Engineer: Which surface does this minibinder cover? The target is a PH domain-containing protein from Rhodobacterales.

Target sequence: MEKFNFIVDVMNNGPIERMESFVHEEFLFFKEYGMQDRGEWLSEIRELVEGDWQFKEPNLVAENEDVLVFNHIVLDDGQKFRVTAVNFSKDGQTWRLSTHRTLIKD

Starting binder: DDDDEEIEEDLREIVELVRELKEVIEKLVDPDDSPLKEALKEIPKIMQKINKVFLRLRRRRRKKGDNGDNEGDVVKLISEYMREFWLDEDQ

The predicted pose of the binder on its target:
């Protein structure tokens, strides 16, 4: 629960510099339509954190020393998605990230 | 070129492994206590396979005369391939 709470707090409240020490130098993010390295990802989330980003309904699924799985709600083009994020740890830092979006019908 | 063919196979393997990973993650969206334990065991294994192919691909790019840090170059290559792969499936 510690890493989950930290990630939610940094993304909601900043500053993004808090995240930089916890992101492994080899970090890779596997998005549905592409990939980002450490610099690209940190640049993108800086814009979110410095804007008005807030996690919507963040929910912890599982956390251990190696893996953190959580989900949250995203609105995109008038559609509602459940985004599941899987964070992988190496040397106590976030080393890999993968996300998956599921359309919420209602 | 044989080297280009090996790079293409590595790209395909990475995309297929990422797809496998996302299919396992999708099982976590529909909560059931049984699948959680199995998914948590599978997910790290799949990521280690992805990492092995990524490192192999980066090594192959270096041999073809790409100097300096090739991690960003490989990331871009994978991203472009993933985008084209997903578009082809929309048919």
């Amino acid at each position: 629960m510690e890493k989950f709470n930290f990630i939610v707090d940094v993304m909601n409240n900043g500053p993004i510099e808090r995240m930089e020490s916890f992101v492994h130098e080899e970090f890779l993010f596997f998005k549905e339509y592409g990939m980002q390295d450490r610099g690209e990802w940190l640049s993108e989330i800086r814009e979110l954190v410095e804007g008005d980003w807030q996690f919507k309904e963040p929910n912890l699924v599982a956390e251990n020393e190696d893996v953190l799985v959580f989900n949250h709600i995203v609105l995109d083009d008038g559609q509602k998605f459940r985004v599941t994020a899987v964070n992988f740890s190496k040397d106590g830092q976030t080393w890999r990230l993968s996300t998956h979006r599921t359309l919420i019908k209602d | 070129d044989d080297d280009d063919e090996e790079i293409e196979e590595d790209l395909r393997e990475i995309v297929e492994l990422v797809r496998e990973l996302k299919e396992v993650i999708e099982k976590l969206v529909d909560p059931d206590d049984s699948p959680l334990k199995e998914a948590l065991k599978e997910i790290p294994k799949i990521m280690q396979k992805i990492n092995k192919v990524f490192l192999r691909l980066r090594r192959r790019r270096r041999k073809k005369g790409d100097n300096g840090d090739n991690e960003g170059d490989v990331v871009k290559l994978i991203s472009e391939y993933m985008r084209e792969f997903w578009l082809d499936e929309d048919q």

Analyst: Mostly a face of strands and adjoining loops. Binder helices 1 and 2 cover a largely hydrophobic patch around target Phe30, Val86 and Phe88, while helix 3 lies along target Tyr33 to Gln36. All structures and binding effects here are model predictions, not experimental findings.

Engineer: How does V75E+M82T+W86L compare with the starting parent sequence? In helix 3, Val75 rests on target Met35 and Gln36, Met82 on Gly34, and Trp86 on Tyr33.

Analyst: It probably underperforms by a wide margin. Leu86 keeps its contact, but Thr82 only grazes target Glu32. Glu75 sits near target Asp37 and Glu40, so charge repulsion is a likely contributor.

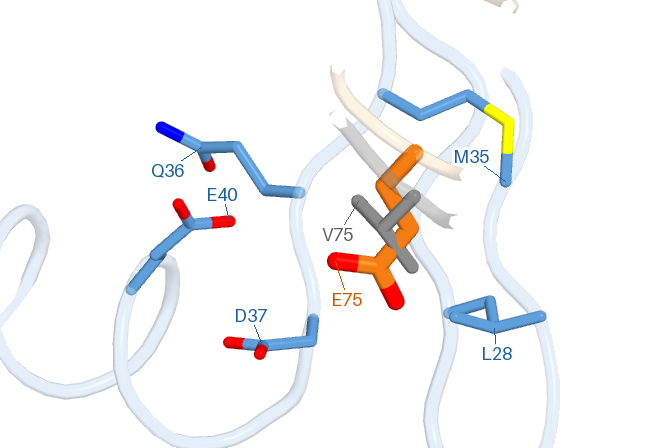
V75E beside target Leu28, Met35, Asp37 and Glu40, with the old side chain gray, the new one orange and target residues blue. Dashes in these pictures mark polar contacts in a single prediction; some don't hold up in repeat predictions, and the text doesn't count them.

Engineer: What is your estimate for I25F+E71A+V75M? Ile25 in helix 1 lies on target Thr84 and Val86, Glu71 in helix 3 skims target Glu26 to Leu28, and Val75 meets Met35 and Gln36.

Analyst: It greatly weakens binding, by this estimate. No reliable bound arrangement emerges. Larger side chains at 25 and 75 may crowd the interface, but no contacts are available to confirm that.

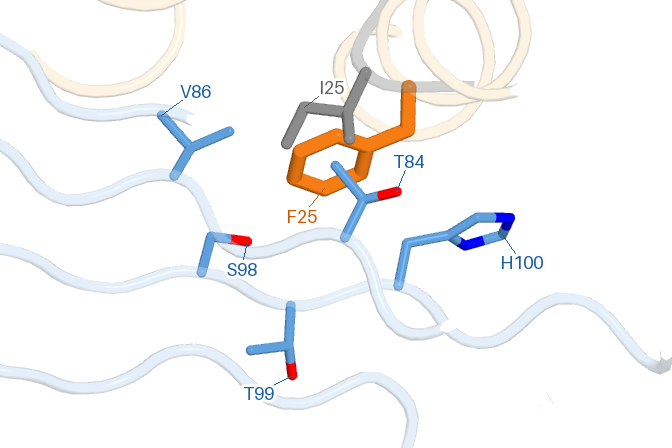
I25F with target Thr84, Val86 and His100.

Engineer: Rate M47Y+Q48M+S79L for affinity. In helix 2, Met47 touches target Phe30, Phe88 and Arg96, and Gln48 touches Trp95. Ser79 in helix 3 hydrogen-bonds to the target's Met35 backbone.

Analyst: Null, most likely, so the parent sequence stays. Tyr47 adds hydrogen bonds to target Ser98 and Met48 reaches Phe88, but Leu79 gives up the backbone bond. Gains and losses may cancel.

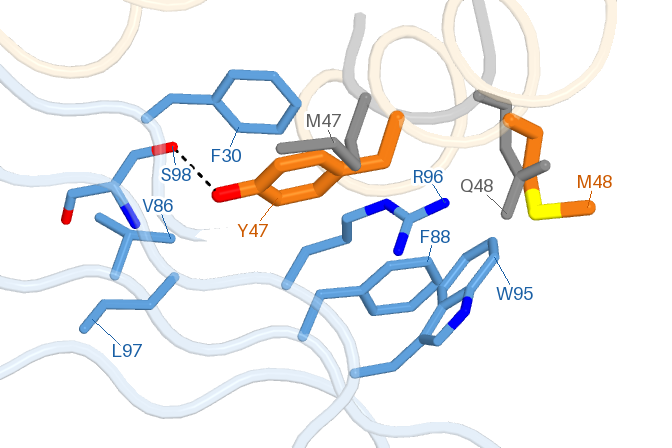
M47Y and Q48M with target Phe30, Phe88, Trp95 and Ser98.

Engineer: Would you keep I25H+Q48L+I78F? Ile25 covers target Thr84 and Val86, Gln48 meets Trp95, and Ile78 in helix 3 meets Met35.

Analyst: Drop it; predicted binding suffers. The binder docks differently, with His25 by target Phe30 and Phe88 and bonded to Ser98, Leu48 on His100, and Phe78 on Val61 and Ala62. The new side chains may fit the original arrangement poorly.

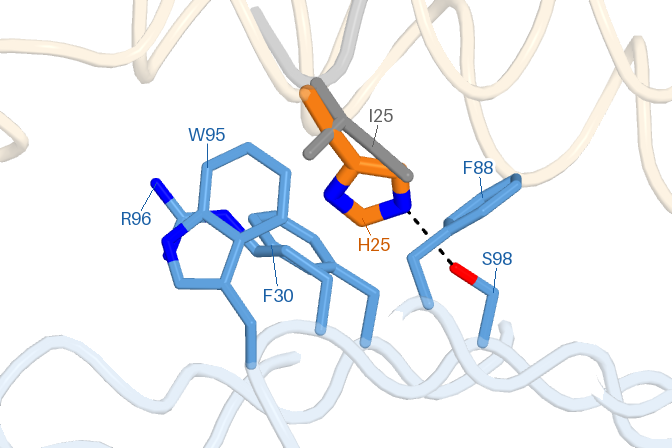
I25H with target Phe30, Phe88 and Ser98, the old binder laid onto the new pose.

Engineer: How does Q48F+E71Q+M82R affect the bound state? Gln48 touches target Trp95, Glu71 brushes Glu26 to Leu28, and Met82 lies over Gly34.

Analyst: It is predicted to be strongly destabilised, with no convincing placement. Burying arginine's charge against a glycine could be costly, though any of the replacements may be responsible.

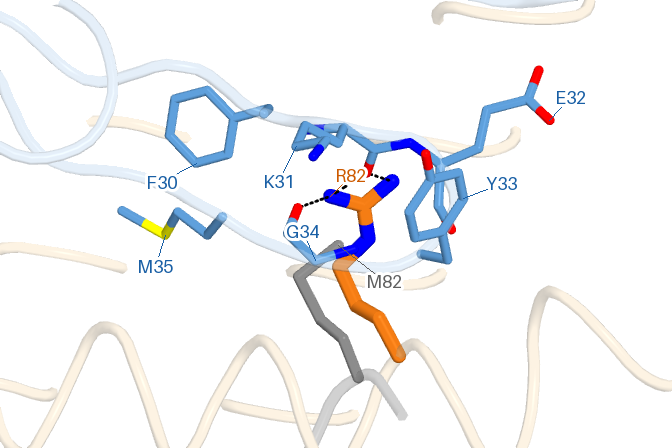
M82R with target Glu32, Tyr33, Gly34 and Met35.

Engineer: Evaluate K22L+N51R+F54P. Lys22 in helix 1 lightly touches target Lys31, Glu32, Thr99 and His100. In helix 2, Asn51 hydrogen-bonds to target Arg96, and Phe54 covers Leu28 and Met35.

Analyst: It probably falls far below the parent sequence, and its position is unresolved. Proline could disrupt helix 2, and Arg51 would put a positive charge near target Arg96.

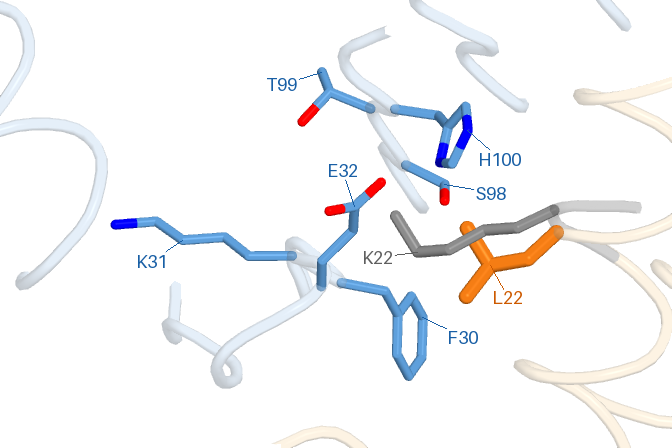
K22L with target Lys31, Glu32, Thr99 and His100.

Engineer: Does I25R+E26K+W86F strengthen, weaken or preserve binding? Ile25 sits on target Thr84 and Val86, its neighbour Glu26 on His100, and Trp86 on Tyr33.

Analyst: It weakens it sharply, by this estimate, leaving no dependable docking. One suspect is Arg25, a long, charged side chain where a compact hydrophobic one sat.

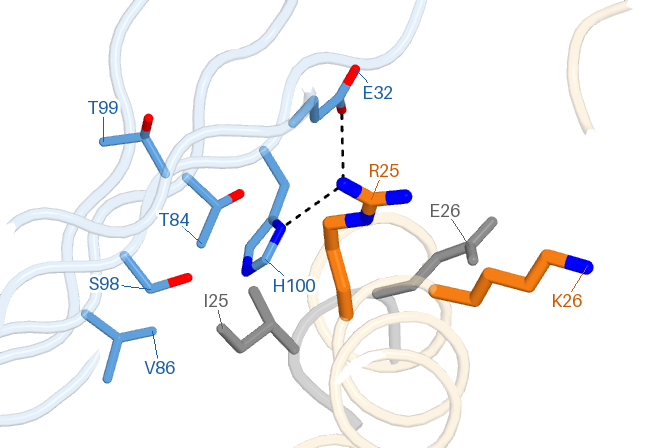
I25R and E26K with target Thr84, Val86 and His100.

Engineer: How do you rate L28E+E71D+R83K? Binder Leu28 in helix 1 contacts target Val69. In helix 3, Glu71 skims target Glu26 to Leu28, and Arg83 skims Tyr33.

Analyst: Negative for affinity, most likely. Glu28 and Asp71 hold no lasting contact, while Lys83 still grazes target Tyr33. Losing the hydrophobic contact with Val69 is a plausible cause.

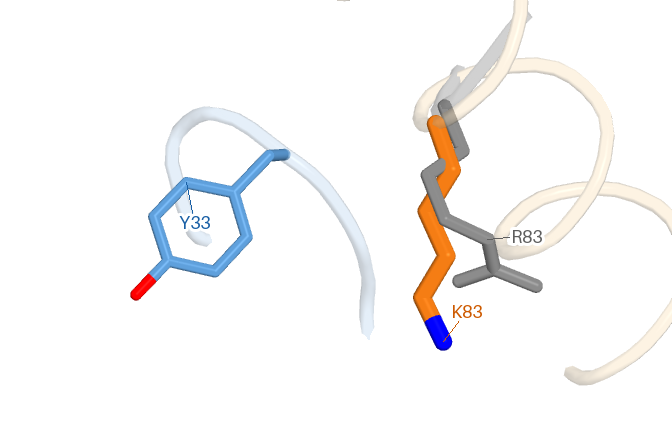
R83K with target Tyr33.

Engineer: Keep or drop M47Q+V75E+M82T? Met47 sits among target Phe30, Phe88 and Arg96, Val75 on Met35 and Gln36, and Met82 on Gly34.

Analyst: Drop it; modelled binding suffers badly, and no trustworthy complex forms. V75E and M82T also appeared in the first variant, which casts suspicion on that pair and leaves Gln47's effect open.

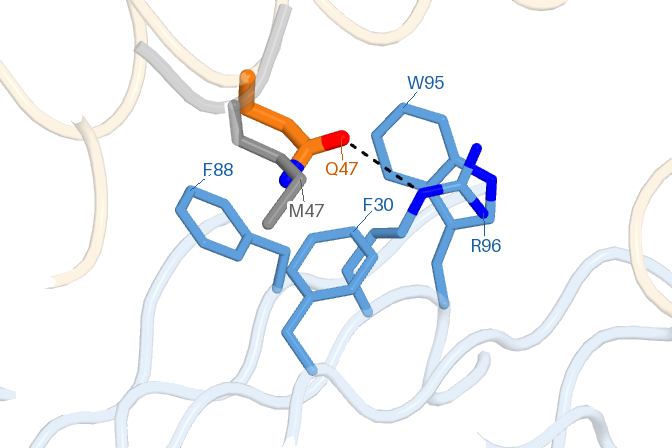
M47Q with target Phe30, Phe88 and Arg96.

Engineer: What does L40Q+V75P+I78V do to the bound state? Leu40 in helix 2 touches target Ala62, Val75 and Ile78 share Met35, and Val75 also meets Gln36.

Analyst: It is severely destabilised in the prediction, with no settled orientation. Proline may distort helix 3, while the other replacements reduce the hydrophobic surface offered to the target.

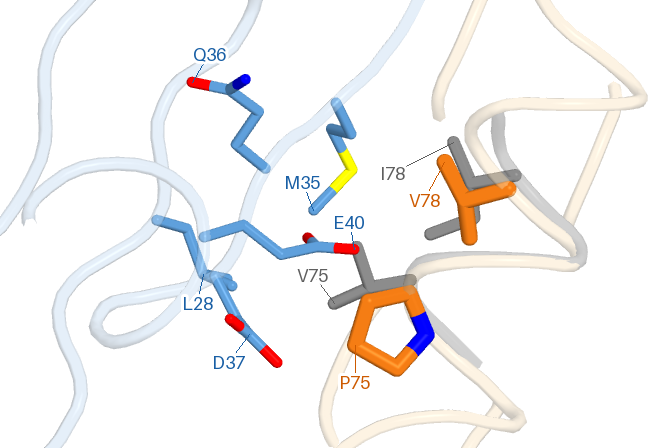
V75P and I78V with target Met35 and Gln36, the variant laid onto the earlier design's pose.

Engineer: How does V18M+K22Q+W86V compare? Val18 in helix 1 touches target Phe30, Lys22 only brushes the region around Glu32 and His100, and Trp86 lies on Tyr33.

Analyst: It probably outperforms the parent sequence, and takes its place. Met18 reaches both target Phe30 and Met35, and Val86 retains Tyr33. Gln22 rests against target Glu32 and hydrogen-bonds to His100 and the Thr99 backbone. An amide both donates and accepts hydrogen bonds, which may suit this polar spot, although its contribution is not isolated.

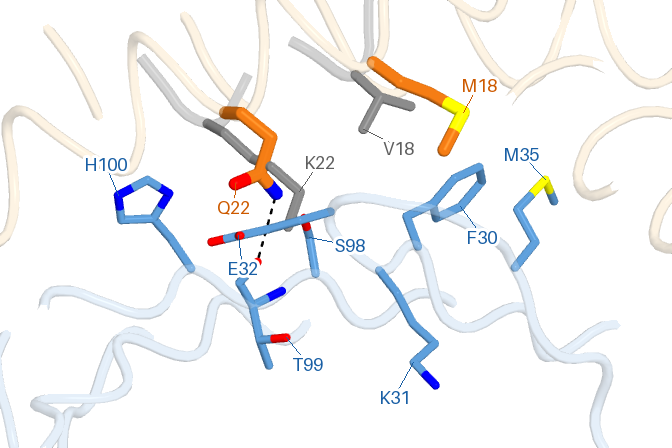
K22Q and V18M with target Phe30, Glu32, Met35, Thr99 and His100.

Engineer: What is your estimate for Q22K+L36I+I78M on this new parent sequence? Gln22 makes those two hydrogen bonds, Leu36 in helix 2 now touches target Val61, and Ile78 touches Met35.

Analyst: It weakens binding, by this estimate. Lys22 forms a salt bridge with target Glu32 but loses both bonds, Ile36 disengages, and Met78 keeps its contact. An exposed salt bridge may not repay those losses.

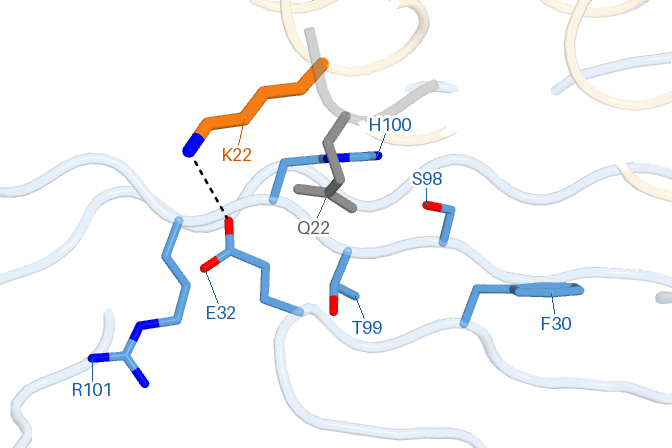
Q22K with target Glu32, Thr99 and His100.

Engineer: Rate I25V+L36F+N51I. Ile25 now contacts target Thr84, Val86, Ser98 and His100, Leu36 meets Val61, and Asn51 touches Trp95 and bonds to Arg96.

Analyst: Null for affinity, most likely, so nothing carries forward. Val25 loses target Ser98, Phe36 spreads onto Ala62 and Val69, and Ile51 trades its hydrogen bond for contact with Leu28 and Phe30. Added hydrophobic packing may offset what is lost.

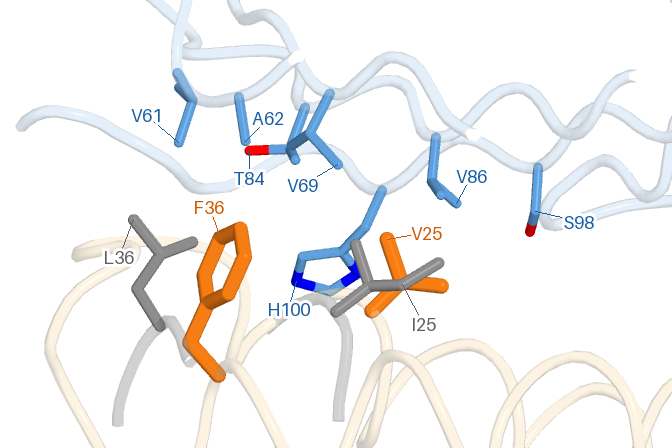
I25V and L36F with target Val61, Ala62, Val69, Thr84 and Val86.

Engineer: Would you keep N51I+F54N+R61F? Asn51 bonds to target Arg96, Phe54 covers Leu28 and Met35, and Arg61, also in helix 2, has no stable partner.

Analyst: Drop it; binding is expected to suffer. Ile51 again meets target Leu28 and Phe30, but neither Asn54 nor Phe61 engages. Since N51I was tolerated in the previous variant, losing Phe54's ring is the likelier cause.

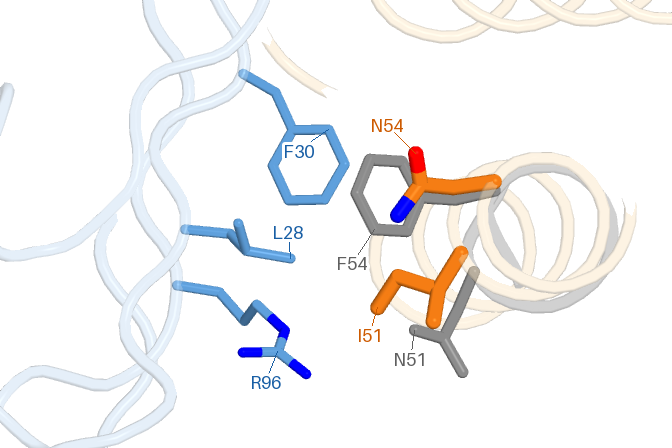
N51I and F54N with target Leu28, Phe30 and Arg96, the old binder laid onto the new pose.

Engineer: How does E26K+P44S+M47Q affect the bound state? Glu26 touches target His100, Pro44 in helix 2 now just grazes Val67 and Phe88, and Met47 meets Phe30, Phe88 and Arg96.

Analyst: It is predicted to be stabilised, and this becomes the parent sequence. Gln47 keeps those contacts and adds a hydrogen bond to target Ser98, Lys26 stays on His100, and Ser44 brushes Phe88. The new bond may help, as may removing a proline from the helix. E26K and M47Q each appeared in a much poorer variant, so a combination's result cannot be pinned on every member.

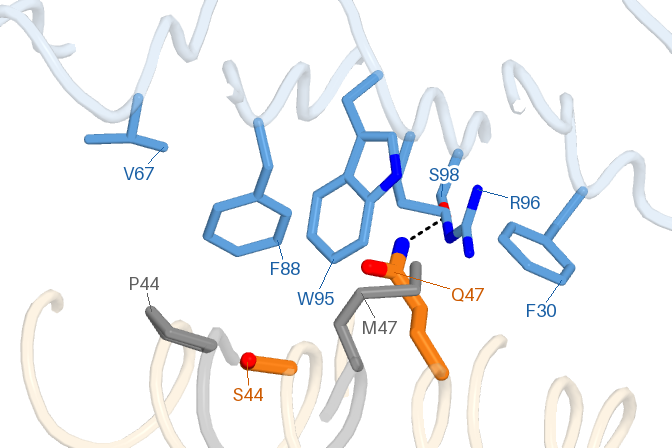
M47Q and P44S with target Phe30, Phe88, Arg96 and Ser98.

Engineer: Evaluate Q22L+L87V+E89A. Gln22 bonds to target Thr99 and His100. In the loop after helix 3, Leu87 skims target Tyr33 and Glu89 has no regular contact.

Analyst: It probably underperforms heavily. Leu22 still touches target Glu32, but its side chain cannot hydrogen-bond, and neither loop replacement engages. The loop contributed little contact before, so the lost bonds are the likeliest explanation.

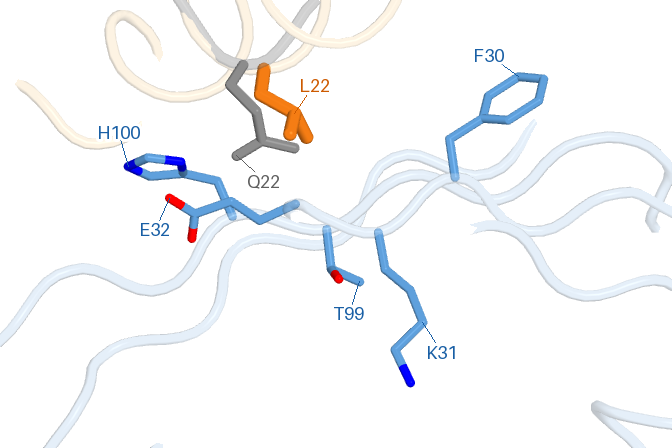
Q22L with target Glu32, Thr99 and His100.

Engineer: Which design comes out best overall?

Analyst: The one carrying V18M+K22Q+E26K+P44S+M47Q+W86V. It is predicted to bind better than the start, with a confidently modelled interface.

Its sequence: DDDDEEIEEDLREIVELMRELQEVIKKLVDPDDSPLKEALKEISKIQQKINKVFLRLRRRRRKKGDNGDNEGDVVKLISEYMREFVLDEDQ

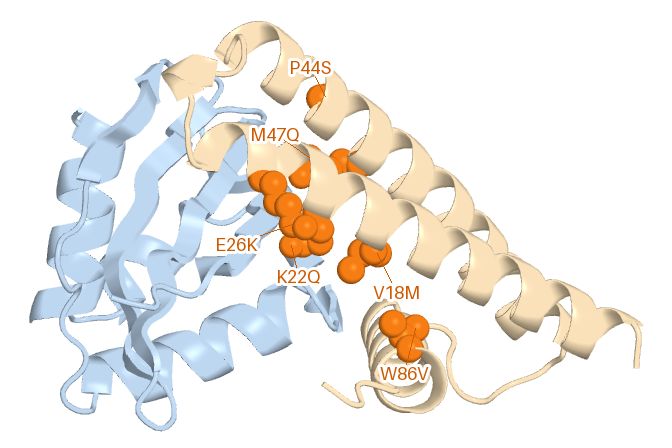
The whole final complex, with the target pale blue, the binder pale orange and side chains that differ from the start as orange spheres.

Engineer: What does this target want from a binder?

Analyst: The predictions favor hydrophobic cover with a few well-placed hydrogen bonds. Binder Met18, Leu21 and Ile50 surround target Phe30, Leu40 and Ile43 meet Phe88 and nearby valines, and Phe54, Val75 and Ile78 cover Met35. Binder position 25 seems to want a compact aliphatic side chain, and Met82 lies over target Tyr33 and Gly34, while 86 need not be aromatic.

Among polar contacts, they favor glutamine at 22 for target Thr99 and His100, and at 47 for Ser98. Binder Asn51 and Ser79 bond to target Arg96 and the Met35 backbone, though both appear replaceable when packing grows elsewhere.

They argue against an acid at 75, near target Asp37 and Glu40, new prolines in the helices, leucine at 22, bulk or charge at 25, and a small polar residue at 54. Every variant combines replacements, so each preference remains an inference.